# Substitutions in a nanobody against a LuxR-type helix-turn-helix protein

The target is a LuxR-type helix-turn-helix domain-containing protein from *Nocardioides*; the sequence may represent just one of its domains.

Target sequence: MLELTYAAACRLGALGRRERQVLRLIALGQSESSVAAHLGLSAETASSLCAEVFRALGLTPTAYLDRRLLAVLTLRQADQLVQSAKDLGNSSRSRPVGGRCDASG

Starting nanobody: EVQLQESGGGLVQAGGSLRLSCAASGRTSSIVTIGWFRQAPGKEREFVAEIFMKIGSTYYADSVKGRFTISRDNAKNTVYLQMNSLKPEDTAVYYCAASLRGPSDDDYWGQGTQVTVSS

The site is largely helical. It combines the target's positively charged Arg17, Arg18 and Arg24 with polar Gln21 and hydrophobic Leu25 and Leu39. Numbering is sequential along each chain and follows no antibody scheme.

Nothing here has been assayed: all structures and effects on binding are a model's predictions. Each round makes one substitution in the parent, the best design up to that point.

## Round 1: Phe52Tyr

Phe52Tyr, in CDR2, is a far poorer predicted binder and is discarded. The phenylalanine rests against the target's Gln21 and Leu25, whereas the variant cannot be placed reliably. The added hydroxyl may be hard to accommodate in this partly hydrophobic spot.

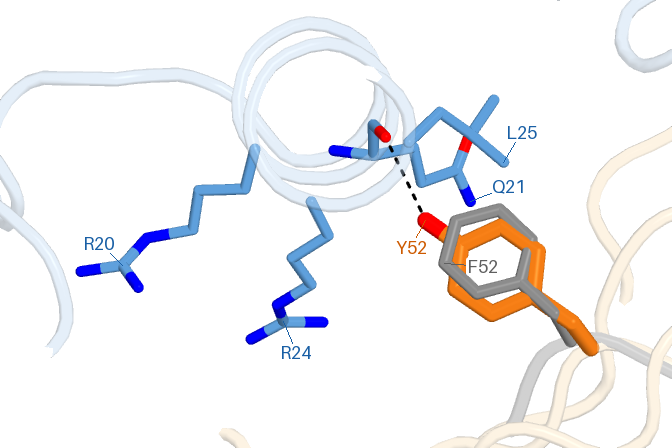
Phe52Tyr, with the old side chain in gray, the new one in orange, and target Arg20, Gln21, Arg24 and Leu25 in blue. Only one of the repeated predictions is pictured each time, with dashes for its possible hydrogen bonds; some don't hold up in repeat predictions, and the text doesn't count them.

## Round 2: Ser99Val

Ser99Val, in CDR3, underperforms in silico and is dropped. Serine only grazes the target's Arg17, Arg18 and Gln21, while valine packs against Arg17 and Gln21. A hydrophobic group may suit these polar neighbors poorly. Binder Asp62 also ends up near the like-charged target Asp79.

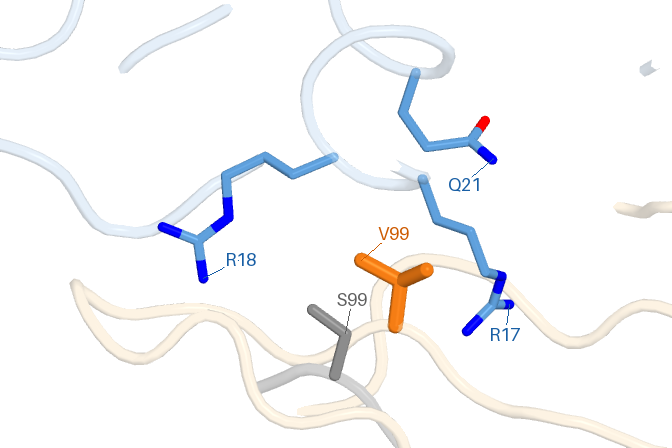
Ser99Val with target Arg17, Arg18 and Gln21.

## Round 3: Asp105Glu

With Asp105Glu, in CDR3, predicted binding is essentially unchanged, so the parent stays. The longer side chain keeps its charge and turns a glancing contact with target Arg18 into packing, to no evident benefit.

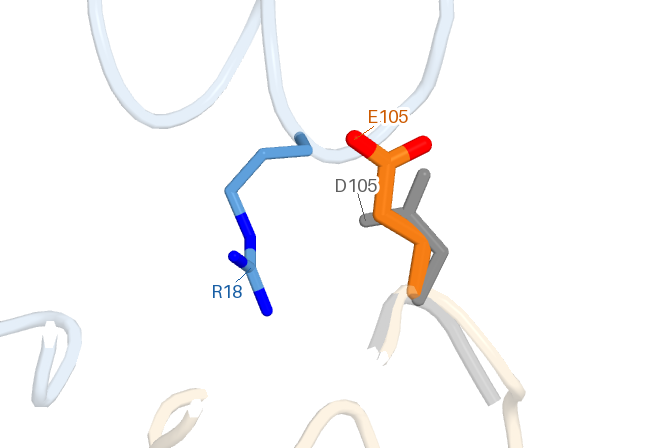
Asp105Glu beside target Arg18.

## Round 4: Ala98Pro

Ala98Pro, in CDR3, is expected to enhance affinity and becomes the parent. Alanine hardly meets target Arg17, but proline's backbone accepts a hydrogen bond from it. Binder Ser104 loses its backbone hydrogen bond to target Arg18, and binder Asp107 its salt bridge to Arg17. Proline restricts backbone motion, so a more favorable loop shape may outweigh these losses.

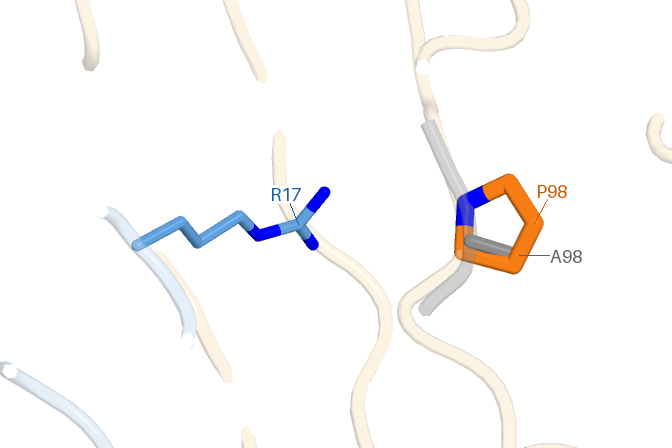
Ala98Pro beside target Arg17.

## Round 5: Asp105Tyr

Asp105Tyr performs about as well as the parent in silico and is not adopted. Tyrosine packs against target Arg18, which aspartate only brushes. Since neither extra length nor loss of charge matters much, this CDR3 position appears tolerant.

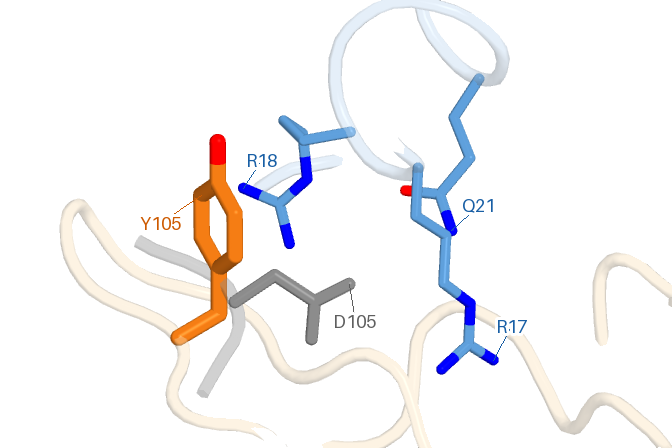
Asp105Tyr with target Arg17, Arg18 and Gln21.

## Round 6: Glu50Leu

Glu50Leu, in CDR2, is far less likely to bind, by the model, and is rejected. In the current parent, glutamate forms salt bridges with target Arg17 and Arg24 and a hydrogen bond with Gln21. Leucine's side chain can do neither, which plausibly explains why no dependable pose emerges.

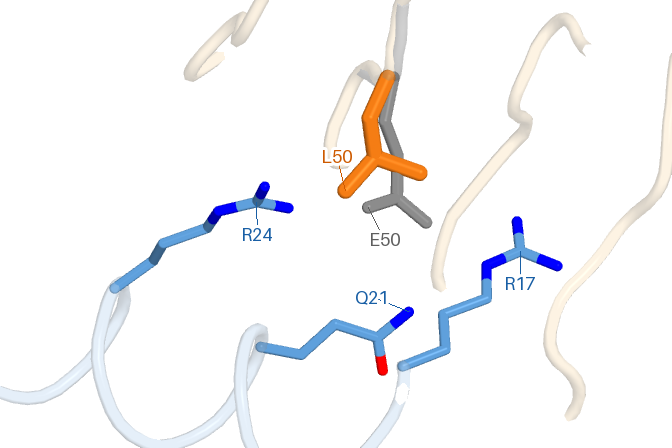
Glu50Leu overlaid on the parent's pose, with target Arg17, Gln21 and Arg24.

## Round 7: Ser99Asp

Ser99Asp reduces predicted binding, so serine stays. In this parent, the CDR3 serine hydrogen-bonds to target Arg18 and Gln21; aspartate instead forms a salt bridge with Arg18. Together with the valine result, this suggests that a small, neutral, polar side chain fits best, even beside arginines.

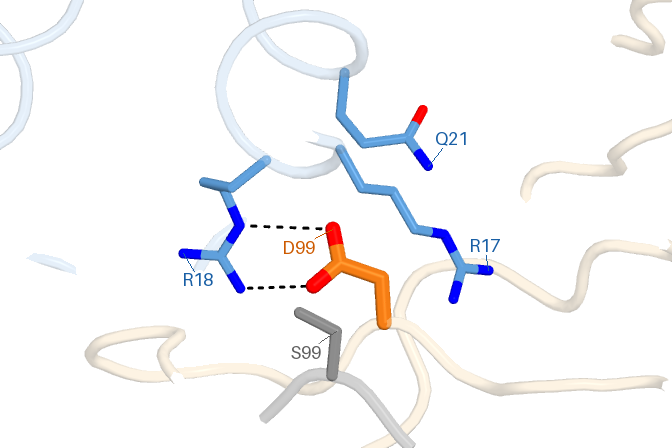
Ser99Asp with target Arg17, Arg18 and Gln21.

## Round 8: Arg101Tyr

Arg101Tyr, in CDR3, is a poorer predicted binder and is set aside. Arginine hydrogen-bonds to the backbone of target Ala37 and lies against Leu39 and Gly40. Tyrosine covers His38, Leu39 and Gly40 but gives up the hydrogen bond, apparently without enough in return.

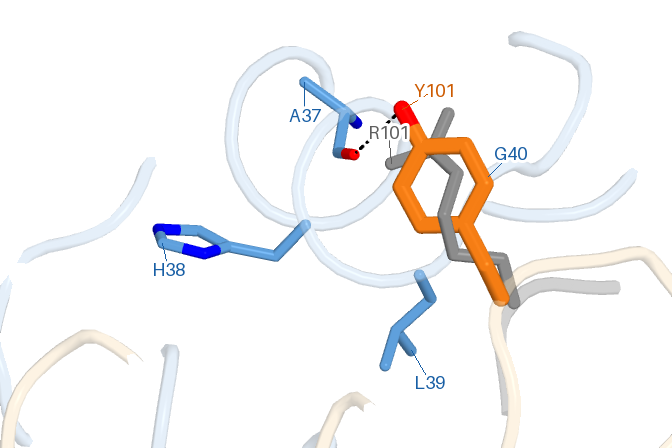
Arg101Tyr with target Ala37, His38, Leu39 and Gly40.

## Round 9: Pro98Gln

Pro98Gln is expected to reduce affinity, so proline is kept. Glutamine loses the backbone hydrogen bond to target Arg17. Binder Ser104 and Asp107 recover their contacts with Arg18 and Arg17, respectively, but these seem worth less than the arrangement proline supports.

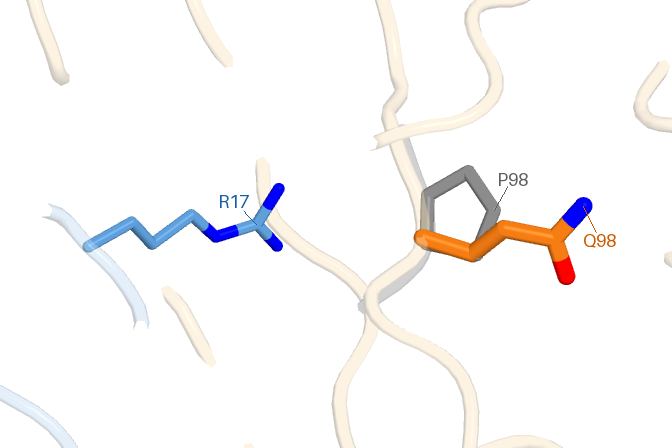
Pro98Gln beside target Arg17.

## Round 10: Thr33Leu

Thr33Leu, in CDR1, underperforms badly in silico and is discarded. Threonine hydrogen-bonds to target Arg17 and Gln21, while leucine merely packs on Gln21. Binder Glu50 also loses its hydrogen bond to Gln21, so the bulkier, nonpolar side chain probably disrupts a shared polar network.

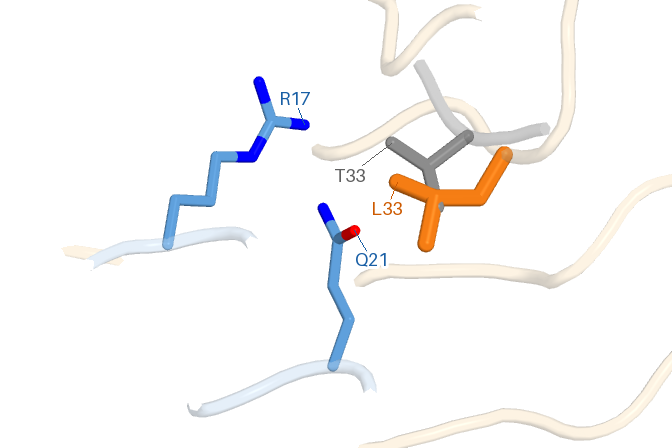
Thr33Leu with target Arg17 and Gln21.

## Round 11: Arg101Trp

Arg101Trp is a better predicted binder and becomes the parent, retaining Pro98. Where arginine lay along target Ala37, Leu39 and Gly40, tryptophan packs against Arg18, Val22, Leu39, Leu41 and Leu49 and hydrogen-bonds to Gln21. Its broad indole ring seems well matched to this mostly hydrophobic patch, and its ring NH offers a hydrogen-bond donor.

The whole nanobody also shifts. In the framework, Phe47 now packs on target Arg24 and Glu46 forms a salt bridge with target Lys86, although Arg38 comes near that same positive charge. Binder Thr33 and Glu50 lose their bonds to Arg17, and Asp62 leaves target Val82. The gain may therefore reflect the new pose as well as the ring's own contacts.

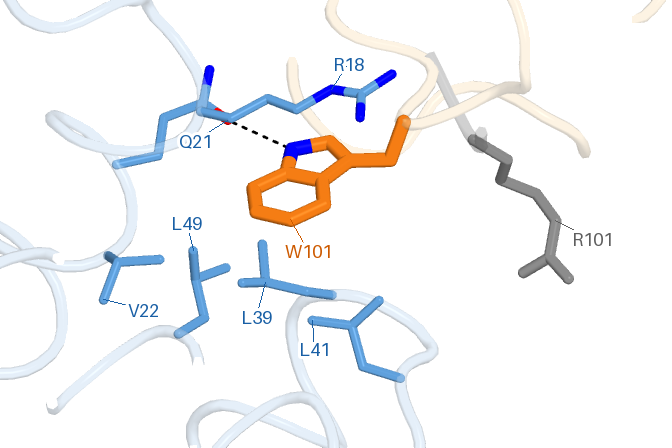
Arg101Trp, with the earlier binder overlaid on the new pose, among target Arg18, Gln21, Val22, Leu39, Leu41 and Leu49.

## Round 12: Ser57Asn

With Ser57Asn, in CDR2, predicted binding is sharply reduced, and the parent stands. Serine packs against target His38 and hydrogen-bonds to it, while the variant has no trustworthy pose. Asparagine is polar too, so its size or bonding geometry may be the problem.

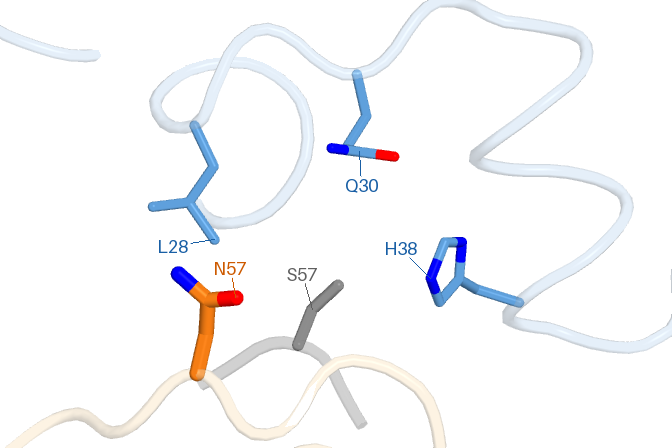
Ser57Asn with target Leu28, Gln30 and His38.

## Round 13: Glu50Thr

Glu50Thr is a much poorer predicted binder and is dropped. Glutamate now packs on target Gln21 and keeps its salt bridge with Arg24; with threonine, the model settles on no convincing pose. As with leucine, the likely deficit is a negative charge that can reach the arginine.

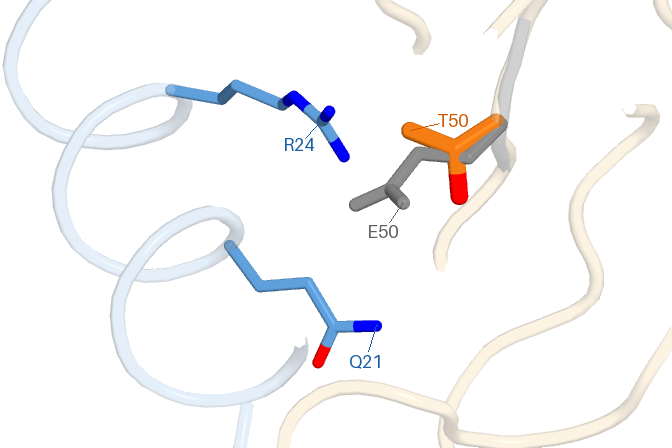
Glu50Thr overlaid on the parent's pose, with target Gln21 and Arg24.

## Round 14: Phe52Thr

Phe52Thr is expected to reduce affinity greatly and is rejected. In this parent, the phenyl ring contacts target Gln21, Leu25, His38 and Leu39. Threonine is probably too small and polar to cover that surface, and the variant's placement is uncertain.

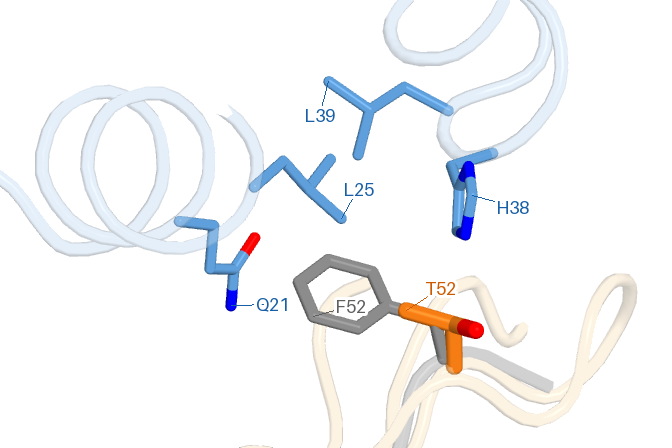
Phe52Thr overlaid on the parent's pose, with target Gln21, Leu25, His38 and Leu39.

## Round 15: Trp101Ala

Trp101Ala falls far short of the parent in silico, so tryptophan stays. Alanine gives up the ring's packing and its hydrogen bond to target Gln21, only skimming Leu39 and Gly40. The pose moves again: binder Thr33 and Glu50 regain their bonds to Arg17, while Glu46 parts from Lys86 and Phe52 from His38. This supports the inference that tryptophan anchors the parent's pose.

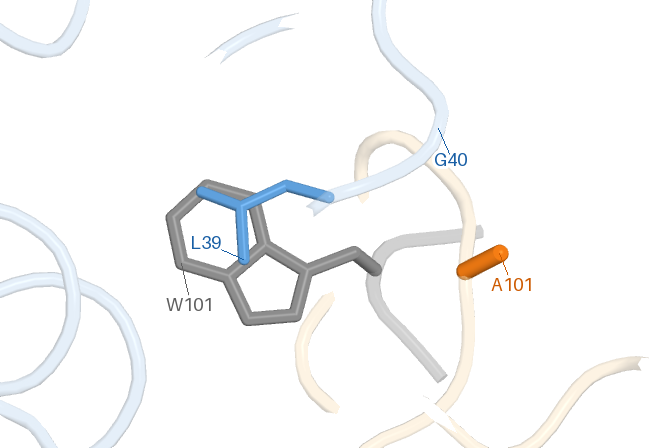
Trp101Ala, with the earlier binder overlaid on the new pose, beside target Leu39 and Gly40.

## Round 16: Phe52Arg

Phe52Arg is much less likely to bind, by the model, and is discarded. No credible pose replaces the one in which phenylalanine packs on target Gln21, Leu25, His38 and Leu39. Arginine would bring a charge against the leucines; like tyrosine and threonine, it may be too polar here.

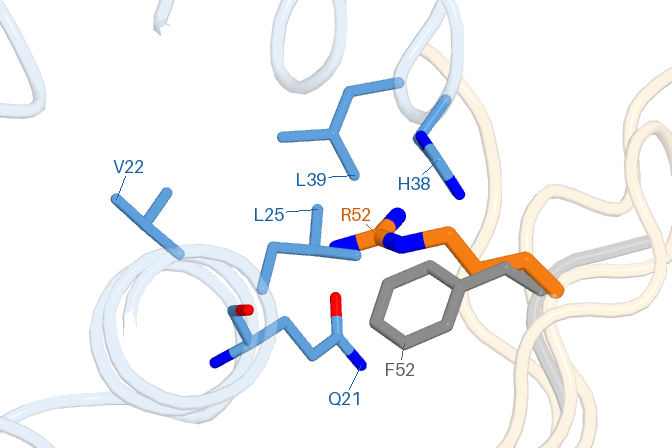
Phe52Arg overlaid on the parent's pose, with target Gln21, Val22, Leu25, His38 and Leu39.

## Round 17: Pro98Tyr

Pro98Tyr reduces predicted binding and is not kept. Tyrosine loses the backbone hydrogen bond to target Arg17. Binder Leu100 gains one to Arg18, but Trp101 no longer packs on Leu39, again suggesting that proline helps position CDR3.

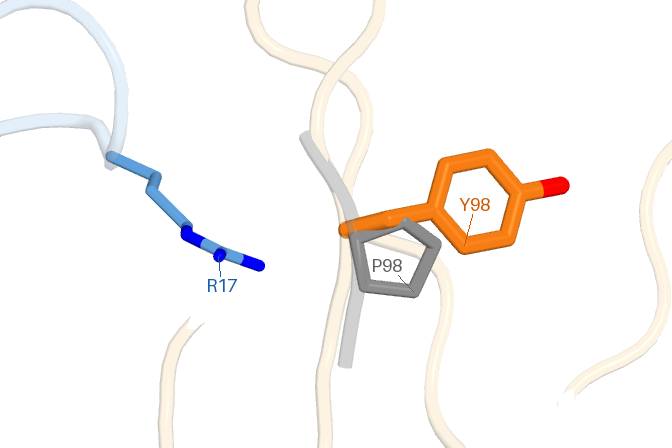
Pro98Tyr beside target Arg17.

## The resulting design

The best design overall is Ala98Pro/Arg101Trp, a far better predicted binder than the starting nanobody, with a confidently modelled interface.

Final sequence: EVQLQESGGGLVQAGGSLRLSCAASGRTSSIVTIGWFRQAPGKEREFVAEIFMKIGSTYYADSVKGRFTISRDNAKNTVYLQMNSLKPEDTAVYYCAPSLWGPSDDDYWGQGTQVTVSS

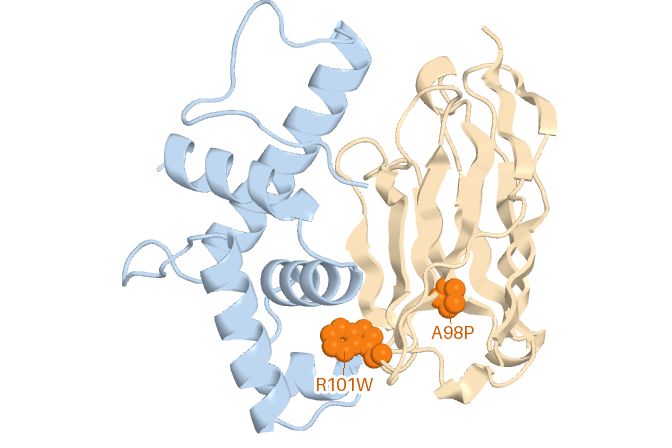
The final complex, with the target in pale blue, the binder in pale orange, and side chains that differ from the start as orange spheres.

## What this target wants from a binder

The predictions favor aromatic side chains on the hydrophobic surfaces: Trp101 against target Val22, Leu39, Leu41 and Leu49, and Phe52 against Leu25, His38 and Leu39. Not just any ring will do, since tyrosine underperforms at both positions.

On the polar surfaces, they favor a negative charge from Glu50 for target Arg24, and small hydroxyl side chains: Thr33 and Ser99 for Gln21, and Ser57 for His38. Pro98 presents a backbone hydrogen bond to Arg17 and probably shapes CDR3. Position 105 tolerates both replacements tried, though only in the earlier pose.

The model argues against removing the charge at 50, adding polarity at 52, enlarging 33, 57 or 99, replacing Pro98, or shrinking Trp101. An added salt bridge or packing contact does not by itself improve predicted binding, so weigh each against the contacts it displaces.